What makes a nanobody better against a PepSY-like target: a mutant-by-mutant walkthrough

The target was a putative PepSY-like beta-lactamase-inhibitor protein from Flavobacteriaceae, and the sequence below may be a single domain of it. The binder was a nanobody of 113 residues. Both are numbered straight along the chain shown, so the nanobody numbers don't follow any antibody scheme.

Target: MDKVPEAEDVLWTVENNIYQVDYFLSAKHTSSYFDEQGQWLETETEIAVDELPHKVLQTLRTKMGEYEILDIELVATRAGKILYEVDLEKDGKTYDILFDQEGKILRKKI
Starting nanobody: DVQLVESGGGLVQPGGSLRLSCAASESISDKSPLAWYRQGPGEQRELVAVIKDPDRIQYADSVKGRFTISRDNAKNMVYLLMSNLRPEDTAVYYCNRLKGRPWGQGTQVTVSS

Here is the predicted structure of the unmutated complex.
């Protein structure tokens, strides 16, 4: 649990042998994921649009300018990567886009 | 696909109260936490309250002490009792499984003097 040190109001969930803990840290909703041996896998933190790297914002503006931004999460992985998950909406459909720090789209999920 | 339909919103004066309801189309798994979110004008959607069991509840700091989430598994219902409402609570409120998709249409809460 050394990845959830000062968290308050911690909520645990277990599904498919993955342990998820949800909490608020500095007023931001945060989720941390662990394997069944207790090894940390990743942490997802709610962030505002102005906390996105400029290159991610640029990609959003140029390729997805007509979309509404619903949610943004910073994803810190066990491998040491920092990624950005952005939920978008257009014409009643939602899209879950994963970016790296340089604004490259790594995954697009509807 | 479980459909979650929000209701109970409306116009209320500051300091007032409202109770929001969320009806599920089928039985809701007790393994997945249920949540209320809100999206204010020009803002991103934010998490407000989470309930897994009667004893496992979380609130955003901005609503602690004013809002109460509850669930009635026999009726497939989730509730959000909001009291001491403030203008900044004005938003469309949504319910869903925690981090769930898709989103419903929500229910509008407007707090104005």
């Amino acid at each position: 649990m050394d990845k959830v040190p000062e968290a308050e109001d911690v909520l645990w969930t277990v599904e498919n042998n993955i342990y998820q803990v949800d909490y608020f840290l500095s007023a931001k909703h945060t989720s941390s994921y662990f394997d069944e041996q207790g090894q940390w896998l990743e942490t997802e933190t709610e962030i505002a649009v102005d906390e996105l790297p400029h290159k991610v914002l640029q990609t959003l503006r140029t390729k997805m300018g007509e979309y509404e931004i619903l949610d943004i999460e910073l994803v810190a992985t066990r491998a040491g990567k920092i990624l950005y998950e952005v939920d978008l909406e257009k014409d009643g459909k939602t899209y879950d886009i994963l970016f790296d720090q340089e604004g490259k789209i790594l995954r697009k999920k509807i | 696909d479980v459909q979650l339909v929000e209701s109970g919103g409306g116009l209320v004066q500051p300091g007032g109260s409202l109770r929001l309801s969320c009806a599920a189309s089928e039985s809701i798994s007790d393994k997945s936490p249920l949540a209320w979110y809100r999206q204010g004008p020009g803002e991103q959607r934010e998490l407000v309250a989470v309930i897994k069991d009667p004893d496992r509840i979380q609130y955003a700091d901005s609503v602690k002490g004013r809002f109460t989430i509850s669930r009635d598994n026999a009726k497939n219902m989730v509730y959000l009792l909001m009291s001491n409402l403030r203008p900044e609570d004005t938003a469309v409120y949504y319910c869903n499984r925690l981090k769930g998709r898709p989103w419903g249409q929500g229910t509008q809460v407007t707090v104005s003097s």

All the structures and all the binding outcomes here came from a structure prediction model, and nothing was measured in an assay.

The site lay mostly on the target's strands, with some loop residues at its edges. It mixed greasy and aromatic residues (L11, F24, L70, I72) with many acids (D9, D22, E44, E73, D87). In the starting model, three parts of the nanobody shared the work. From CDR1 and CDR2, P33, V50, K52 and R56 all lay against the target's L11, and K52 also hydrogen-bonded to the backbone of W12. Q58 in CDR2 hydrogen-bonded to the backbone of D9 and D22. From the framework, L47 and A60 met the target's F24, K64 formed a salt bridge with D9, Q44 hydrogen-bonded to the backbone of I47 and V49, and R45 paired backbone to backbone with L70. From CDR3, L98 sat against D22, K99 bridged to E44 and E73, and R101 bridged to D87.

Each mutant below was made on the baseline, meaning the best design up to that point. Try guessing each result from the mutation before reading on.

1. Scored K99H against the starting design. Predicted verdict: loss. The baseline kept its lysine. K99, in CDR3, had made a hydrogen bond to the target's S31 and salt bridges to its E44 and E73. With histidine there, the model no longer placed the interface with confidence, so no new contacts can be read from it. A likely reason is charge: lysine is reliably positive, while histidine is mostly neutral near neutral pH, a poor trade opposite two glutamates.

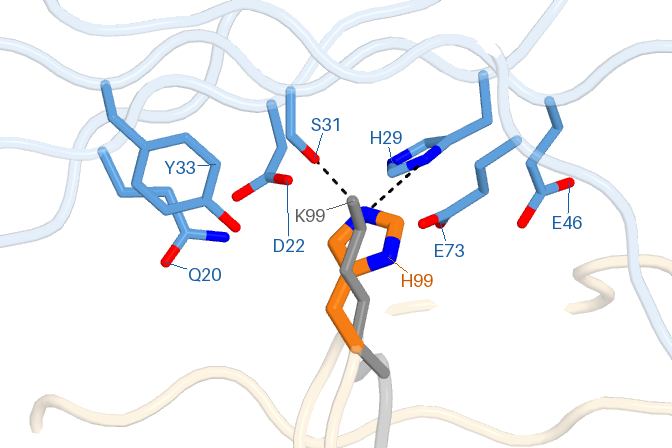
Close-up of K99H, with the old side chain in gray, the new one in orange, and the target's Q20, D22, H29, S31, Y33, E46 and E73 in blue. These views use one predicted model apiece and draw its polar contacts as dashes; the text counts only contacts that most of the models share.

2. It is the P33L variant whose binding is assessed here, and that binding was predicted to be on par with the baseline's. The baseline was left as it was. P33, in CDR1, had rested against the target's L11 and T13. L33 kept both neighbors and added D22, while nearby K52 shifted its packing from L11 to T13. Both side chains are nonpolar, which probably explains why the swap was tolerated. The extra contact brought no predicted benefit.

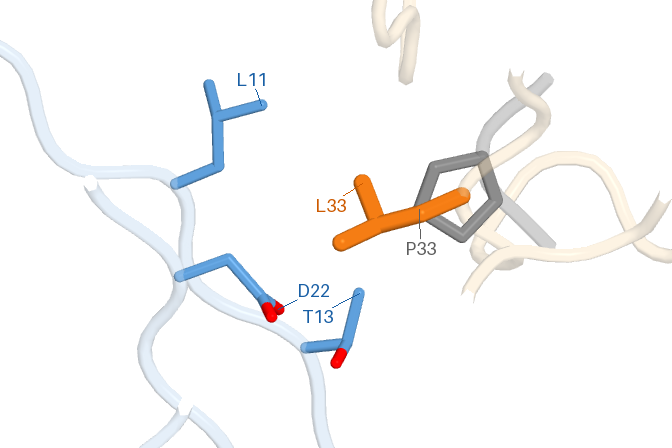
Close-up of P33L with the target's L11, T13 and D22.

3. The V50T, R56L double mutant probably bound more strongly than the baseline, by the model's estimate, and it became the new baseline. Both positions are in CDR2, and both had packed against the target's L11. T50 stayed against L11, while L56 made only marginal contact with it. The contacts don't explain the gain, since none were added at either position. The two mutations came together, so neither can be given the credit.

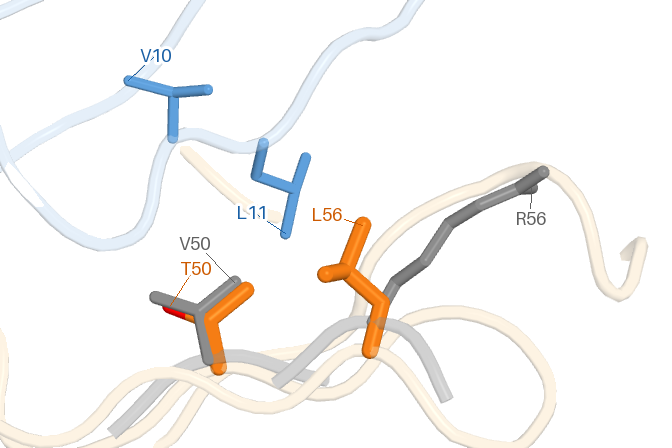
Close-up of V50T and R56L with the target's V10 and L11.

4. The K52R variant bound the target worse, probably, according to the prediction, so K52 stayed in the baseline. This CDR2 lysine had lain along the target's L11 and hydrogen-bonded to the backbone of W12. With arginine, the model lost confidence in the arrangement. The positive charge was kept, so charge alone can't be the issue. Perhaps the bulkier head group of arginine fitted less well where lysine had reached the backbone.

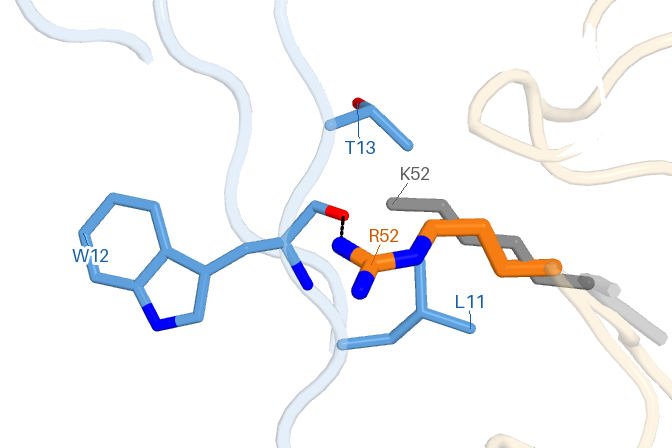
Close-up of K52R with the target's L11, W12 and T13.

5. Note on R101S: predicted binding went down, and by a large margin. The mutation was dropped. R101, in CDR3, had formed a salt bridge with the target's D87. Serine is short and uncharged, so it can't replace that bridge, and the predicted interface was no longer confident. The lost charge pair is the likeliest cause.

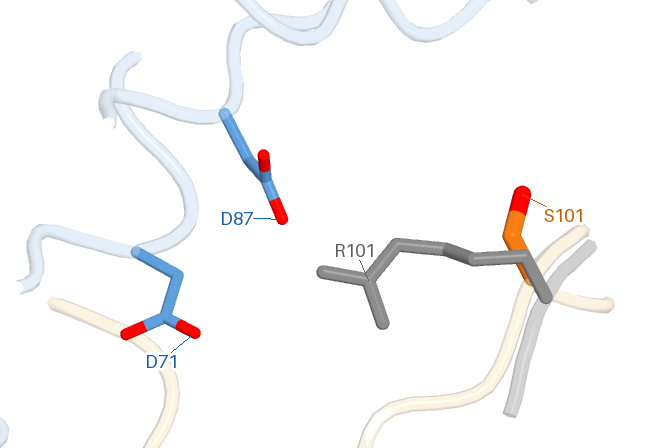
Close-up of R101S with the target's D71 and D87.

6. Scored L56E on the V50T, R56L baseline. Predicted verdict: gain. E56 was carried forward. The leucine had only grazed the target's L11, and the glutamate did the same. This was a single mutation, so the predicted improvement belongs to it, but the contacts listed don't show where it came from. What can be said is that this CDR2 position sat at the margin of the interface and accepted a charged side chain.

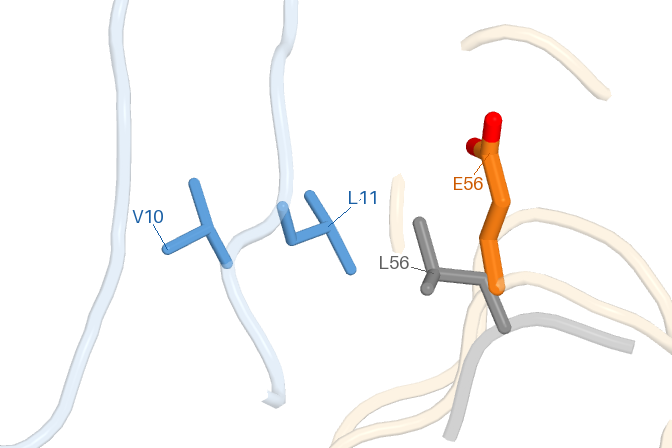
Close-up of L56E with the target's V10 and L11.

7. It is the Q58M, K99L variant whose binding is assessed here, and that binding was predicted to be far weaker than the baseline's. Neither mutation was kept. Q58, in CDR2, had hydrogen-bonded to the backbone of the target's D9 and D22 and lain against D9 and L11. K99 had bridged to E44 and E73. No trustworthy arrangement came out for the mutant. Leucine can't form salt bridges, so K99L probably hurt, but the pair doesn't show what Q58M did by itself.

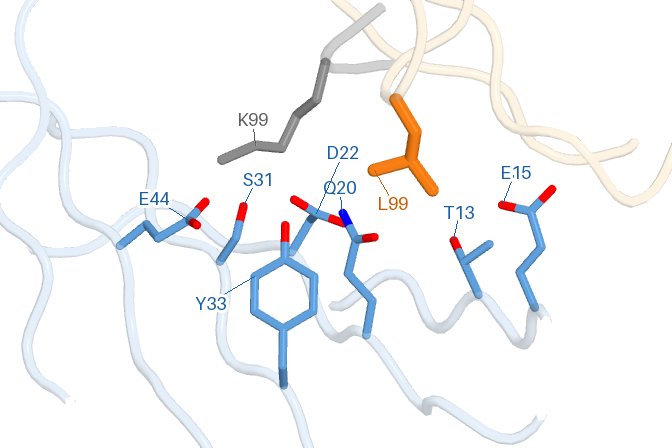
Close-up of K99L, the variant laid onto the earlier design's pose, with the target's T13, E15, Q20, D22, S31, Y33 and E44.

8. The I57L, L98K variant probably bound far less strongly, in the model's view, and the baseline stood. I57, in CDR2, had made only slight contact with the target's D9, while L98, in CDR3, had packed against D22. Neither new side chain could be placed reliably. A lysine near an aspartate might look attractive on charge, yet it didn't rescue this pair. One possibility is that the spot needed a compact nonpolar side chain more than a charge, though the two mutations weren't separated.

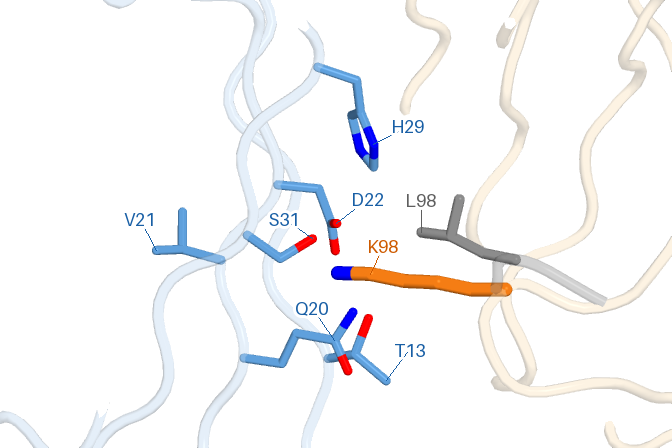
Close-up of L98K, the variant laid onto the earlier design's pose, with the target's T13, Q20, V21, D22, H29 and S31.

9. The L98W variant bound the target far worse, probably, by the same kind of prediction. L98 stayed. This time the position was tested alone. Tryptophan is nonpolar like leucine but much larger, and the contact with the target's D22 was no longer confidently modeled. Size is the probable problem: the space around L98 seemed not to admit a big aromatic ring.

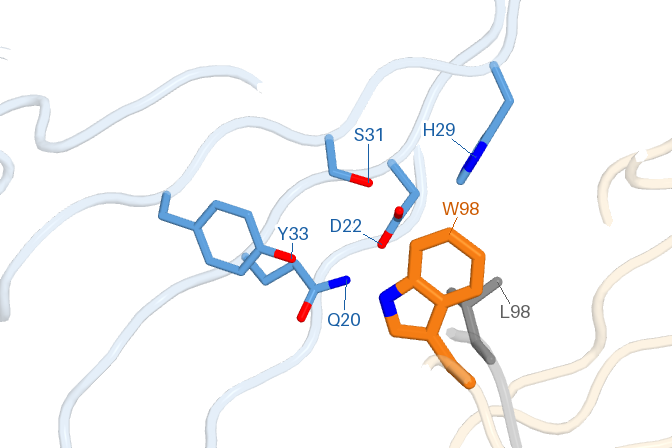
Close-up of L98W, the variant laid onto the earlier design's pose, with the target's Q20, D22, H29, S31 and Y33.

10. Note on T50I: predicted binding stayed put, and the baseline kept its threonine. I50 packed against the target's L11 just as T50 had. Elsewhere, the binder's Q58 gained a contact with V10, while K64 lost its salt bridge with D9. Those two changes may have offset each other. Isoleucine is greasier than threonine, but that earned nothing extra here.

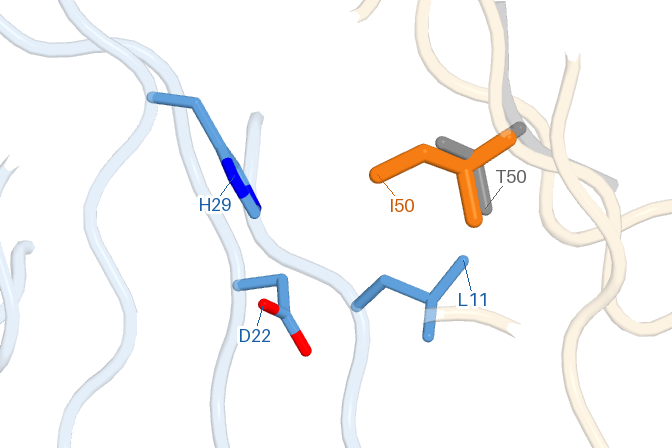
Close-up of T50I with the target's L11, D22 and H29.

11. Scored K99Q, R101D. Predicted verdict: loss. The baseline was unchanged. Here the model settled on a different pose. Q99 paired through its backbone with the backbone of the target's V49, replacing the lysine's bridges to E44 and E73, and D101 held no steady contact where R101 had bridged to D87. The double mutant removed two positive charges and added a negative one facing an acidic surface, which probably explains the loss. The share of each mutation is unknown.

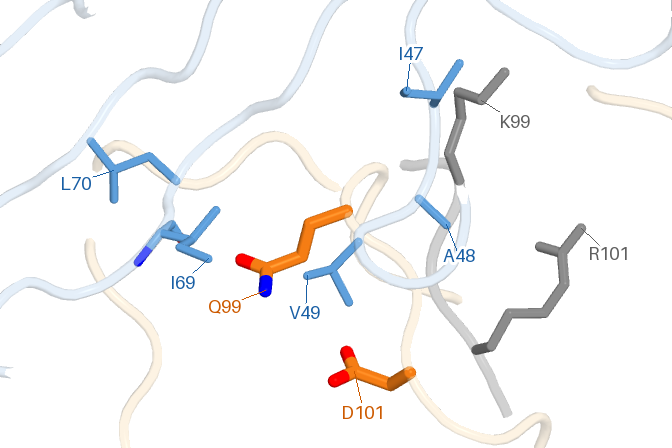
Close-up of K99Q and R101D, the old binder laid onto the new pose, with the target's I47, A48, V49, I69 and L70.

12. It is the R101H variant whose binding is assessed here, and that binding was predicted to be far weaker than the baseline's. R101 was retained. The arginine's salt bridge with the target's D87 had no confident replacement. Histidine is shorter than arginine and mostly uncharged near neutral pH, so it was probably a weak stand-in, much as serine had been.

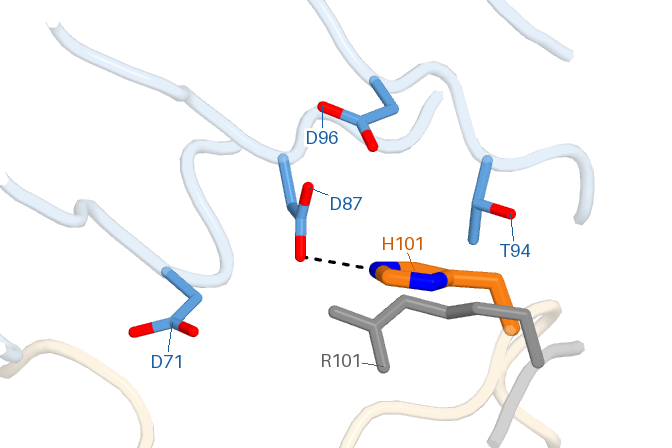
Close-up of R101H with the target's D71, D87, T94 and D96.

13. The L98P variant probably bound far less strongly, as modeled, and was set aside. Proline is nonpolar, but it is smaller than leucine and stiffens the backbone. The packing against the target's D22 was not confidently recovered. Either the lost bulk or the altered loop could be responsible, and the contacts can't tell them apart.

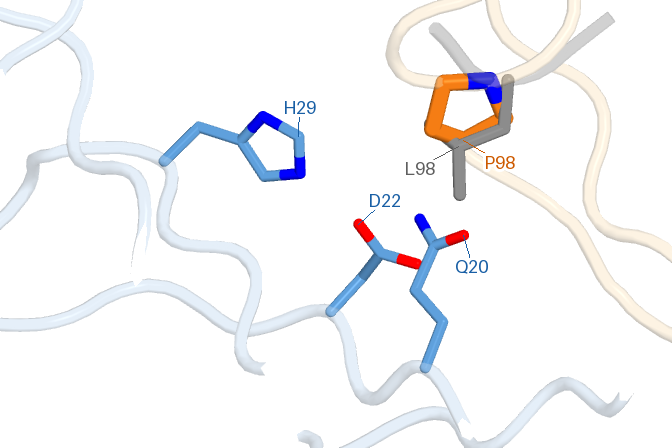
Close-up of L98P with the target's Q20, D22 and H29.

14. The I57M, L98G variant bound the target far worse, probably, again on prediction alone. The baseline held. I57 had only brushed the target's D9, while L98 had packed against D22. Glycine has no side chain to do that packing, so its loss is a reasonable suspect. I57M changed at the same time, though, so the blame can't be assigned firmly.

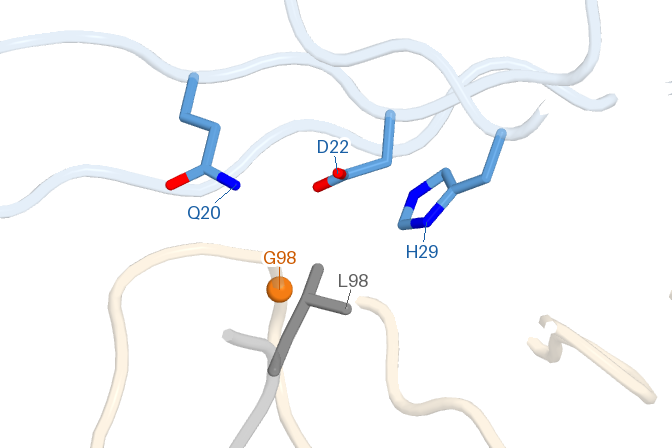
Close-up of L98G with the target's Q20, D22 and H29.

15. Note on K99N: predicted binding went down, by a large margin. K99 was kept. Asparagine is polar but neutral and shorter than lysine, so it couldn't keep the salt bridges to the target's E44 and E73, and no dependable pose emerged. As a single mutation, it supports the idea that polarity alone was not enough here.

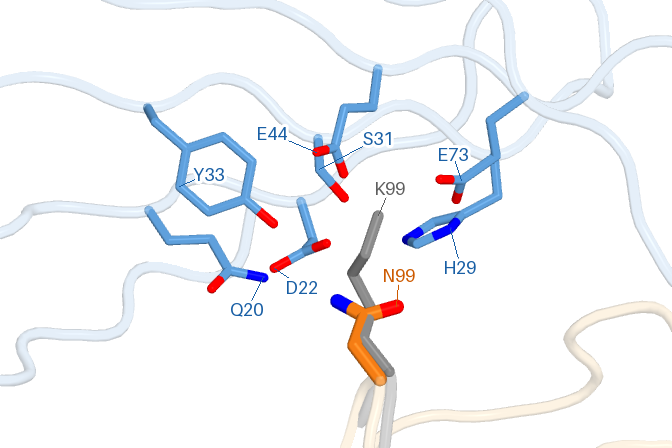
Close-up of K99N, the variant laid onto the earlier design's pose, with the target's Q20, D22, H29, S31, Y33, E44 and E73.

16. Scored Q58L. Predicted verdict: gain, and a large one. L58 went into the baseline. The glutamine's hydrogen bonds to the backbone of the target's D9 and D22 were gone, as was its contact with L11. In their place, L58 packed against D9, D22, Y23 and F24. A nonpolar side chain beside two aromatic residues probably more than repaid the lost hydrogen bonds. The earlier Q58M doesn't contradict this, because it was only tried together with K99L.

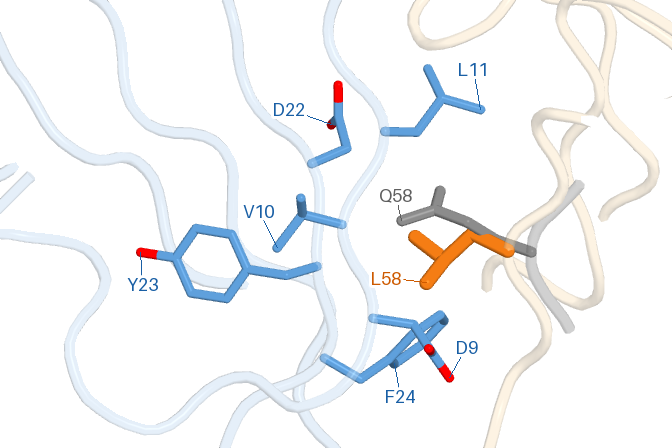
Close-up of Q58L with the target's D9, V10, L11, D22, Y23 and F24.

That last mutant was the best design overall. It carried V50T, R56E and Q58L relative to the start, and its binding was predicted to be far stronger.

Final nanobody: DVQLVESGGGLVQPGGSLRLSCAASESISDKSPLAWYRQGPGEQRELVATIKDPDEILYADSVKGRFTISRDNAKNMVYLLMSNLRPEDTAVYYCNRLKGRPWGQGTQVTVSS

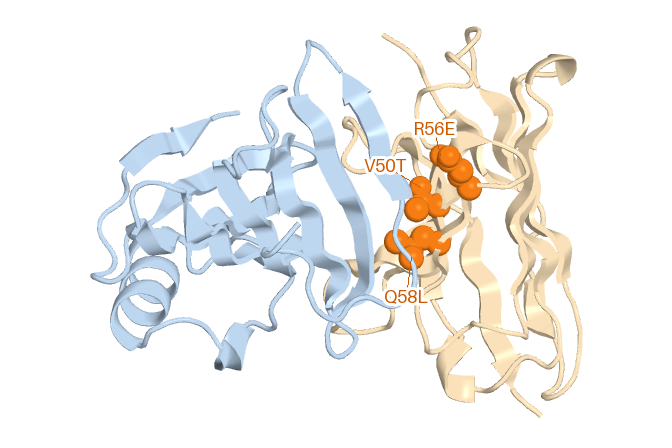
The whole final complex, with the target in pale blue, the binder in pale orange, and the side chains that differ from the start as orange spheres.

So what does this target want from a binder? The predictions favor positive charge in CDR3, facing the target's acids. Position 99 wanted lysine, opposite E44 and E73: histidine and asparagine each lost alone, and leucine and glutamine lost in pairs. Position 101 wanted arginine near D87: serine and histidine both failed badly alone, and aspartate failed alongside K99Q.

Between those charges and CDR2, position 98 favored leucine against D22. Tryptophan and proline each failed alone, and lysine and glycine failed in pairs, so avoid changing its size or character. At position 52, keep lysine, since even arginine was predicted to be worse.

Position 58 is the clearest opening for a nonpolar side chain. Leucine there, near Y23 and F24, gave a large predicted gain, while methionine remains untested alone. Positions 33 and 50 sit by L11 and look more forgiving: P33L and T50I were both neutral. At the edge, position 56 favored glutamate over leucine, for reasons the contacts don't reveal.